# Nanobody variants against a bacterial large polyvalent protein-associated domain-containing protein

Target sequence: MGIEEILQRDSKYKYMLLGRMQSDCEYYLGFGNRNQSRLWAGNEEKQIEYMKQLYNSFDEDEKPQWLSMSQILDYARQMIPSAE

Starting nanobody, numbered sequentially along the chain: QVQLQESGGGLVQPGGSLRLSCAASGFTFSDYFESWVRQAPEKGLEWVSTINPHNGFAYYKDSVKGRFTVSRDNAKNTLYLQMNSLKPEDAAQYYCARGRSFPTESSLGRLPLRGQGTQVTVSS

Predicted starting complex, target first:
């Protein structure tokens, strides 16, 4: 399923997916030893790209209280450290 | 009062099965990441599995994947660990723990709440 299809899903689905993608990042950076196969989007760059778009798809009063853009950017720095 | 109580440990032969329970009280169980960690004699804490409170998706240590299944019953405030195909290296004191975030190696020893543990022994 591509990002355009994801963004048109209902809010319940989008919250569920964003929460899973966050946990996938936490696993990847910790006990998952940077294993790409558990990232929902398949690789680090797509994972971060999709998380940003999902997060921004919520109106300000509907953004999840358990995740911030600052945290997503921190995942990006840790997951893609050689990006130039 | 916030409490976690593990149970279900015991002595089992290699290849056997056990089901651990973690009864929780004094908090809303579904608001937290719930984890199983274990400790063998004279070793540090080892992460086993974590379940995400937002969607129920579970993560496992590589050596237990396919053999262990974590689940929860929010109506009973209980976390479960089904352990199949047990091996001698699985023998340990098993603890459940909770936190507001996915645990890391540096946070295992400082998880805010964990129980007294239940012993799993695997011997021929």
């Amino acid at each position: 399923m591509g990002i355009e299809e994801i963004l048109q899903r209902d809010s319940k689905y989008k919250y569920m997916l964003l929460g899973r993608m966050q946990s996938d990042c936490e696993y990847y950076l910790g006990f998952g030893n940077r294993n790409q196969s558990r990232l929902w989007a398949g690789n680090e760059e797509k994972q971060i790209e999709y998380m940003k778009q999902l997060y921004n798809s919520f109106d300000e009063d509907e953004k999840p209280q358990w995740l911030s853009m600052s945290q997503i950017l921190d995942y990006a720095r840790q997951m893609i450290p050689s990006a130039e | 009062q916030v409490q976690l109580q593990e149970s279900g440990g015991g002595l089992v032969q290699p290849g056997g099965s056990l089901r651990l329970s973690c009864a929780a009280s004094g908090f809303t169980f579904s608001d937290y990441f719930e984890s199983w960690v274990r400790q063998a004699p004279e070793k540090g804490l080892e992460w086993v599995s974590t379940i995400n409170p937002h969607n129920g998706f579970a993560y496992y240590k590589d050596s237990v994947k396919g053999r262990f299944t974590v689940s929860r019953d929010n109506a009973k405030n209980t976390l479960y660990l089904q352990m199949n195909s047990l091996k001698p290296e699985d023998a340990a004191q098993y603890y459940c723990a909770r936190g507001r975030s996915f645990p890391t190696e540096s946070s295992l020893g400082r998880l805010p709440l964990r129980g007294q543990g239940t012993q799993v022994t695997v011997s021929s």

All structures and outcomes described here were predicted, and none came from measurement.

## Trial 1: F57W

In the F57W variant, predicted recognition of the target was about equal to that of the parent sequence, the best design so far. F57, in the binder's CDR2, had rested against target R20 and R38. Tryptophan kept only R20, which binder N55 now also touched. Either ring can lie along an arginine side chain, and the larger one apparently added no net benefit. F57 was retained.

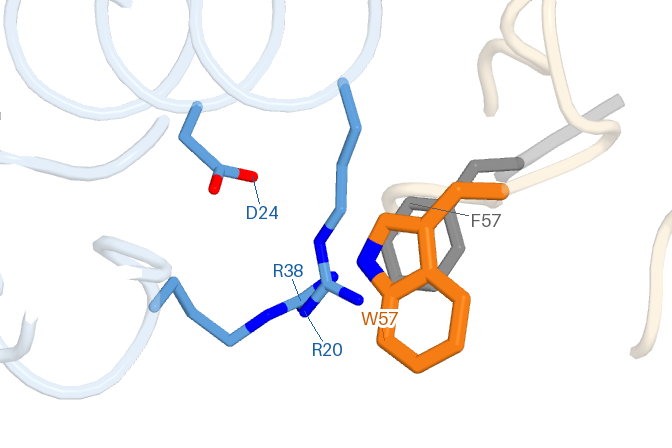
F57W is shown with the old side chain in gray, the new one in orange, and target R20, D24 and R38 in blue. Throughout, dashed lines are the polar contacts of just the one model drawn; a bond that most other predictions lack is treated as absent in the text.

## Trial 2: H54D+E105L

When H54D+E105L was introduced, binding was predicted to weaken sharply. In the parent sequence, H54 in CDR2 lay against target W66, while E105 in CDR3 only grazed target F31. The variant could not be placed reliably on the target and was dropped. A carboxylate beside tryptophan may have been costly to strip of water, but the effects of the two changes could not be separated.

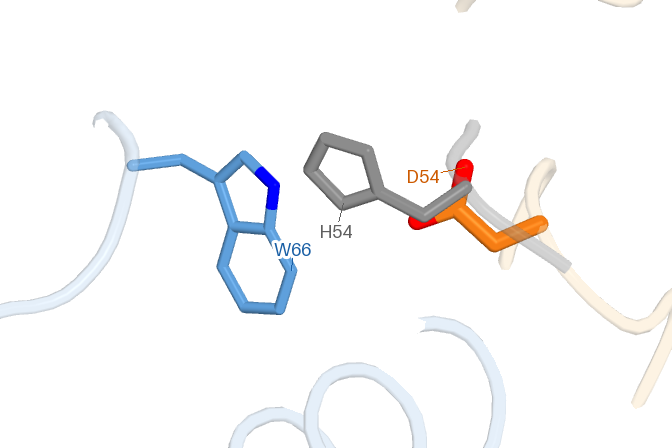
H54D is shown beside target W66.

## Trial 3: Y59D+F102M

Predicted affinity following Y59D+F102M turned out far lower. Binder Y59 in CDR2 had hydrogen-bonded to target D24 and the backbone of R20 and D24, while touching S23, D24, Y27 and R38. Binder F102 in CDR3 had leaned on target E26 and Y27. No dependable complex emerged, and neither change was kept. Replacing a well-connected ring with a short acid near target D24 was a plausible cause, although F102M may have contributed.

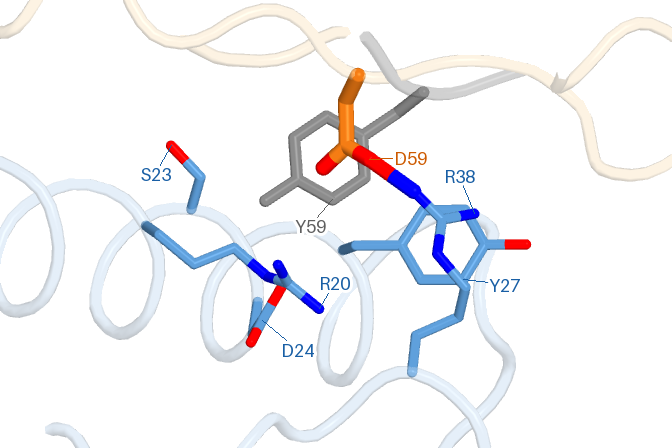
Y59D is shown with target R20, S23, D24, Y27 and R38.

## Trial 4: F102Q+L108Y

Following F102Q+L108Y, the modelled complex showed severely impaired binding. These CDR3 changes put a polar amide where F102 had met target E26 and Y27, and a bulkier ring where L108 had met target F31. Either could have disturbed the nonpolar fit against the target's rings, but the variant's placement was too uncertain to tell. The parent sequence stood.

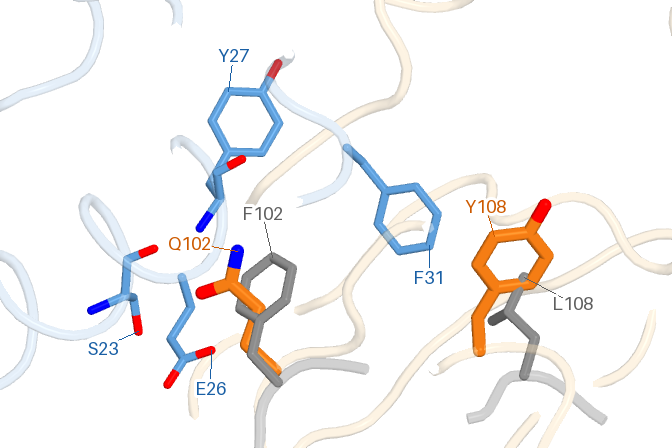
F102Q+L108Y is shown laid onto the earlier design's pose, with target S23, E26, Y27 and F31.

## Trial 5: L108N

In the L108N variant, predicted recognition was much poorer than in the parent sequence. Leucine had offered a hydrocarbon surface to target F31, and with asparagine no reliable binding mode was found. Because the two side chains are broadly similar in shape, the loss of hydrophobic character was the likelier explanation. L108 stayed.

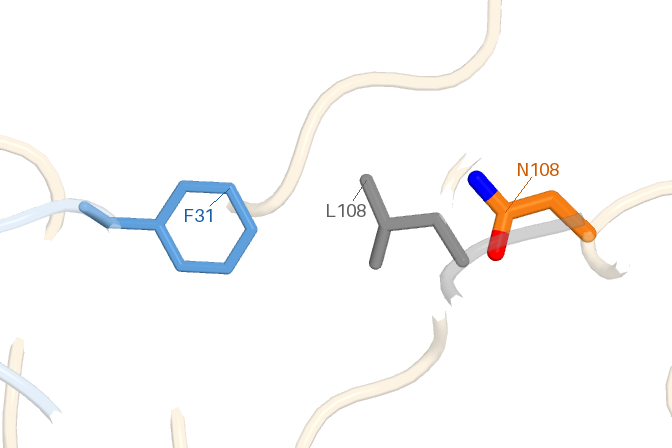
L108N is shown laid onto the earlier design's pose, next to target F31.

## Trial 6: F57R

With F57R in the binder, binding was expected to weaken greatly. The change placed a positive charge where the phenyl ring had touched target R20 and R38. The variant had no trustworthy placement, so repulsion among the arginines remained an inference, though one consistent with the tolerance of neutral tryptophan. The change was discarded.

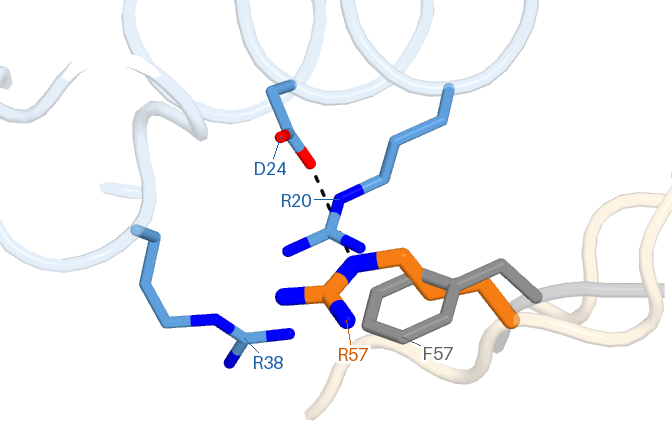
F57R is shown with target R20, D24 and R38.

## Trial 7: N55S

Computed affinity following N55S turned out higher. N55 in CDR2 had touched target M16 and hydrogen-bonded to its backbone. Serine gave up that bond and sat against target M16 and R20. Elsewhere, binder F102 gained a backbone hydrogen bond to target E26, and binder framework residue K65 lost its bond to target Y27. The smaller side chain may have let the binder settle more comfortably. N55S entered the parent sequence.

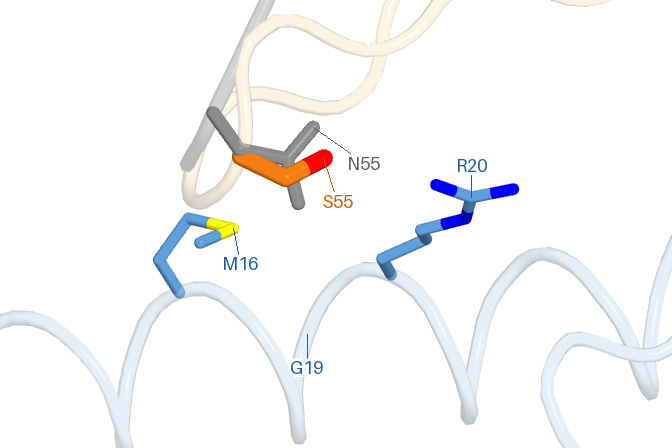
N55S is shown with target M16, G19 and R20.

## Trial 8: S55I

Following S55I, the complex showed greatly impaired binding in the prediction. Isoleucine touched target M16 and R20 just as serine had, so the contacts did not explain the drop. Taken with the asparagine result, it suggested that this loop position preferred a small polar residue to a branched hydrophobic one. S55 was kept.

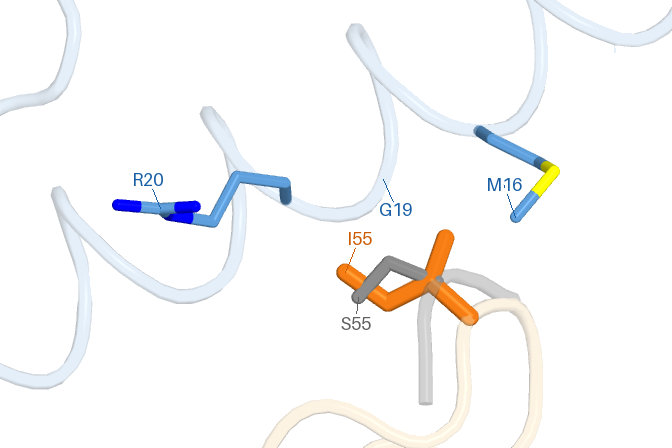
S55I is shown with target M16, G19 and R20.

## Trial 9: F57Y

In the F57Y variant, modelled recognition roughly matched that of the parent sequence. Tyrosine stayed against target R20 and added a hydrogen bond to it, but no longer touched target R38. Binder K65 regained its bond to target Y27. The added hydrogen bonds brought no clear advantage, suggesting that the aromatic face mattered most at position 57. Phenylalanine remained.

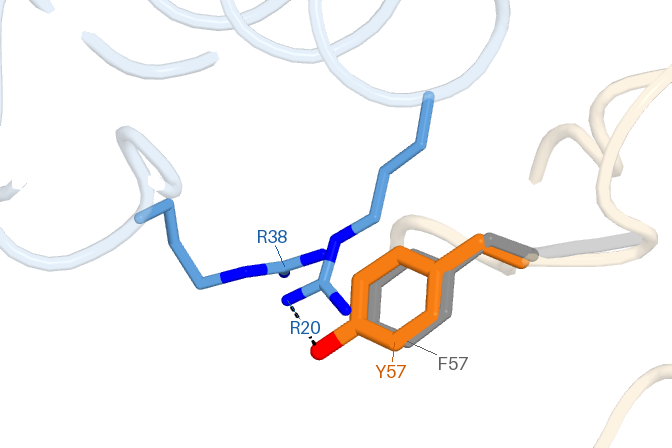
F57Y is shown with target R20 and R38.

## Trial 10: F102L

When F102L was introduced, binding was predicted to improve. Phenylalanine had contacted target S23, E26 and Y27, whereas leucine rested on Y27 alone and preserved the backbone hydrogen bond to E26. Target S23 gained a contact with binder F33 and a hydrogen bond from binder Y59. Binder N52, S55 and F57 lost their packing against target S23, M16 and R38, respectively. A more compact hydrophobic residue may have made room for a better arrangement around target S23. F102L was carried forward.

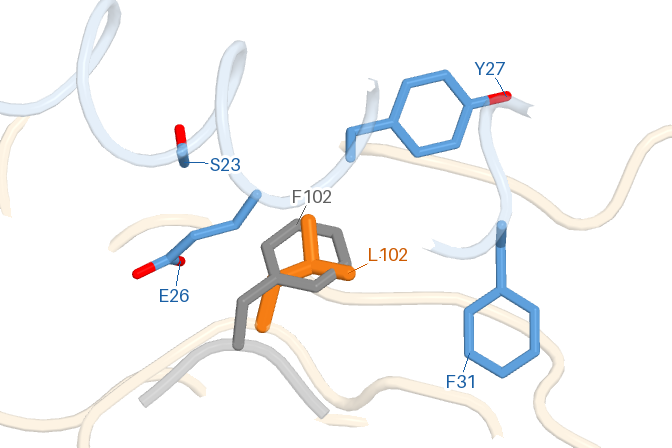
F102L is shown with target S23, E26, Y27 and F31.

## Trial 11: H54I

Predicted affinity following H54I was far lower. Histidine had touched target G19 and W66, and isoleucine kept both while also reaching target M16. The contacts gave no evident reason for the loss, although the added one could have reflected crowding. The parent sequence was left unchanged.

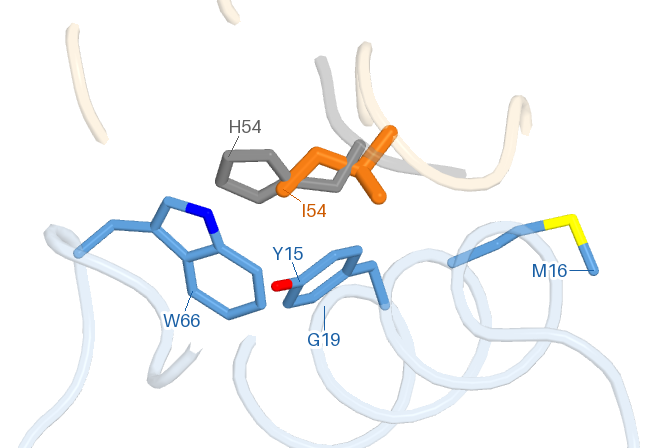
H54I is shown with target Y15, M16, G19 and W66.

## Trial 12: P53T+H54I

Following P53T+H54I, the modelled complex showed improved binding. Neither proline nor threonine at binder position 53 made a lasting target contact. I54 touched only target W66, giving up histidine's contact with G19. Binder Y32, N52 and T104 gained packing against target W66, S23 and G30, respectively.

Since H54I alone had fared badly, P53T evidently altered how isoleucine was accommodated, perhaps by freeing the CDR2 backbone from proline's constraint. Both changes joined the parent sequence.

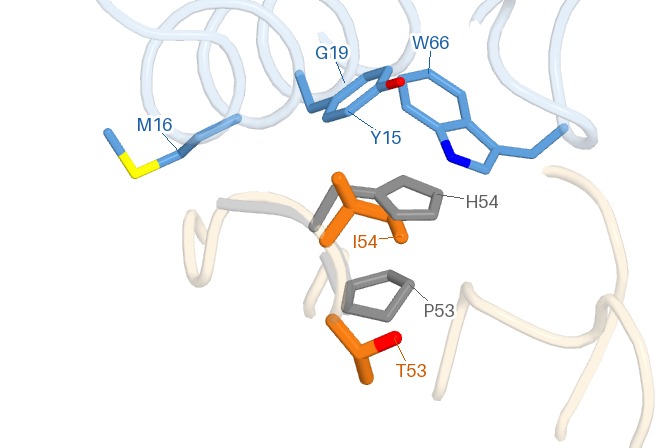
P53T+H54I is shown with target Y15, M16, G19 and W66.

## Trial 13: I54H

In the I54H variant, predicted recognition was far poorer than in the parent sequence. Histidine again met target G19 and W66. However, binder Y32 left target W66, binder N52 lost its hydrogen bond to the target G19 backbone, and binder S55 parted from target R20. This variant still carried T53, so threonine alone did not account for the preceding gain, and the two changes appeared to depend on each other. I54 was retained.

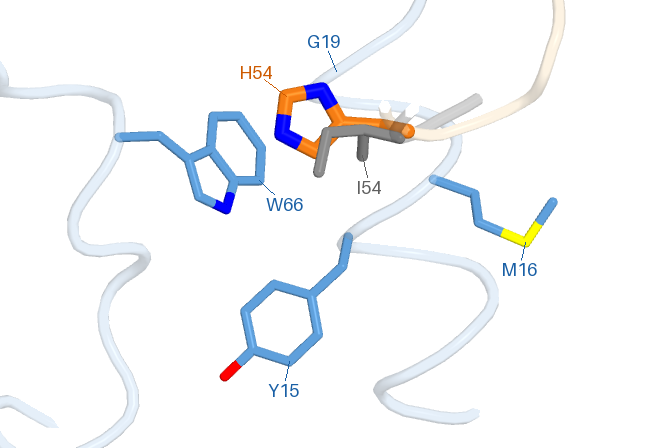
I54H is shown with target Y15, M16, G19 and W66.

## Trial 14: I54G

With I54G in the binder, binding was expected to weaken markedly. Glycine made no persistent target contact, and binder Y32 also lost touch with target W66. Binder N52 lost its bond to the target G19 backbone and its packing against S23. New backbone hydrogen bonds, from binder A58 to target R38 and binder Y60 to target Y27, did not compensate. Isoleucine had probably held this part of the interface against target W66, and it was kept.

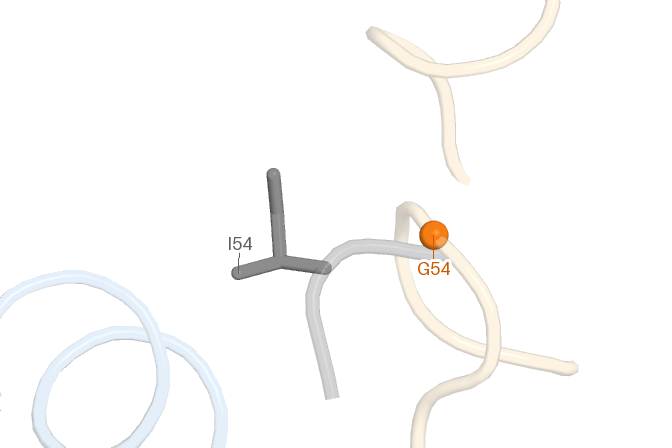
I54G is shown with the old binder laid onto the new pose and no target residue near enough to draw.

## Trial 15: F33Y

Computed affinity following F33Y turned out higher. Both rings at this CDR1 position lay against target S23, and no new hydrogen bond appeared, so the contacts left the gain unexplained. The hydroxyl may have suited the polar surface of the target helix while preserving the ring's fit. F33Y was adopted.

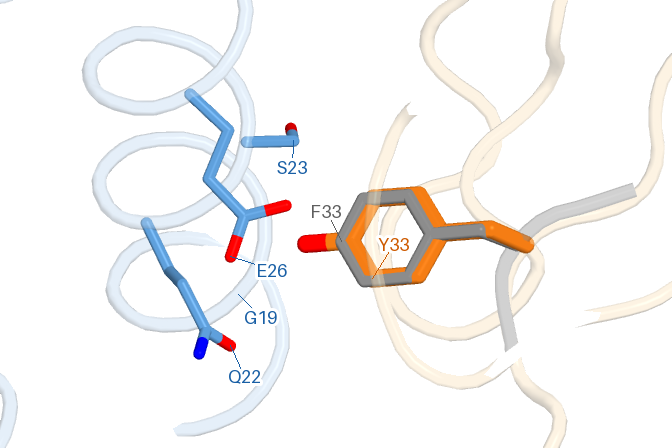
F33Y is shown with target G19, Q22, S23 and E26.

## Trial 16: Y33W

Following Y33W, predicted binding was severely impaired. Tyrosine had fitted against target S23, whereas the tryptophan variant could not be positioned with any certainty. As phenylalanine and tyrosine had both been accommodated, the fused ring was probably too large for the space. Y33 stayed.

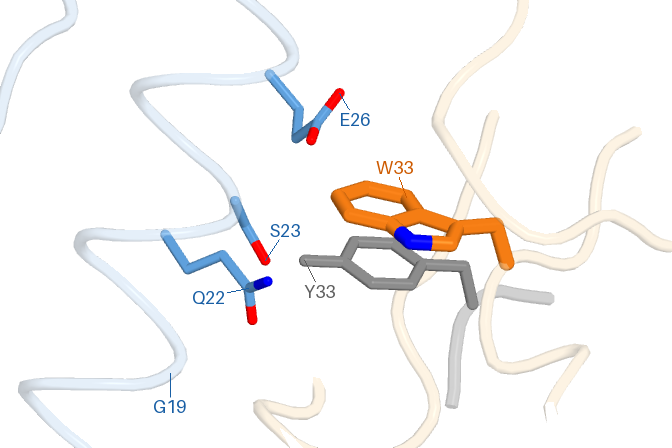
Y33W is shown with target G19, Q22, S23 and E26.

## F33Y+P53T+H54I+N55S+F102L

The best design overall combined these changes. It was predicted to bind far better than the starting nanobody, and its interface was modelled with confidence.

Final sequence: QVQLQESGGGLVQPGGSLRLSCAASGFTFSDYYESWVRQAPEKGLEWVSTINTISGFAYYKDSVKGRFTVSRDNAKNTLYLQMNSLKPEDAAQYYCARGRSLPTESSLGRLPLRGQGTQVTVSS

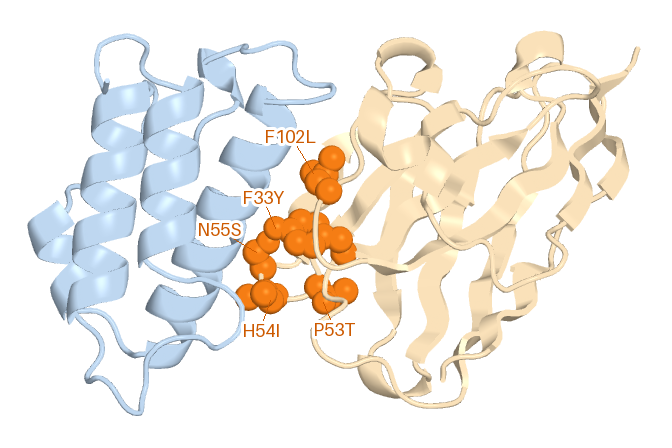
The whole final complex is shown with the target in pale blue, the binder in pale orange, and side chains that differ from the start as orange spheres.

## What the predictions favored

The favored binder combined hydrogen bonds to the target's helical face with nonpolar contacts around them. At the center, binder N52 bonded to target S23 and the G19 backbone, while binder Y59 bonded to target S23 and D24 and lay against Y27. Binder framework residue W47 covered target Y27 and F31. None of these binder residues was changed alone, so the case for preserving them rested mainly on their contacts.

Around that center, the predictions favored tyrosine at binder position 33 against target S23, leucine at 102 against target Y27, and a small serine at 55 beside target M16 and R20. Position 57 accepted phenylalanine, tyrosine or tryptophan against target R20. Target W66 was best served by binder Y32 and I54, provided that threonine at 53 accompanied the isoleucine. Leucine was also worth keeping at 108, although in the final model binder W47 and E105 made the contacts with target F31.

The predictions argued against arginine at binder position 57, tryptophan at 33, isoleucine at 55, asparagine at 108 and glycine at 54, and against separating T53 from I54. Aspartate at 54 or 59 was also suspect, though each appeared only alongside another change. Overall, side chains that suited the available space and their neighbors seemed to matter more than added bulk or extra hydrogen bonds.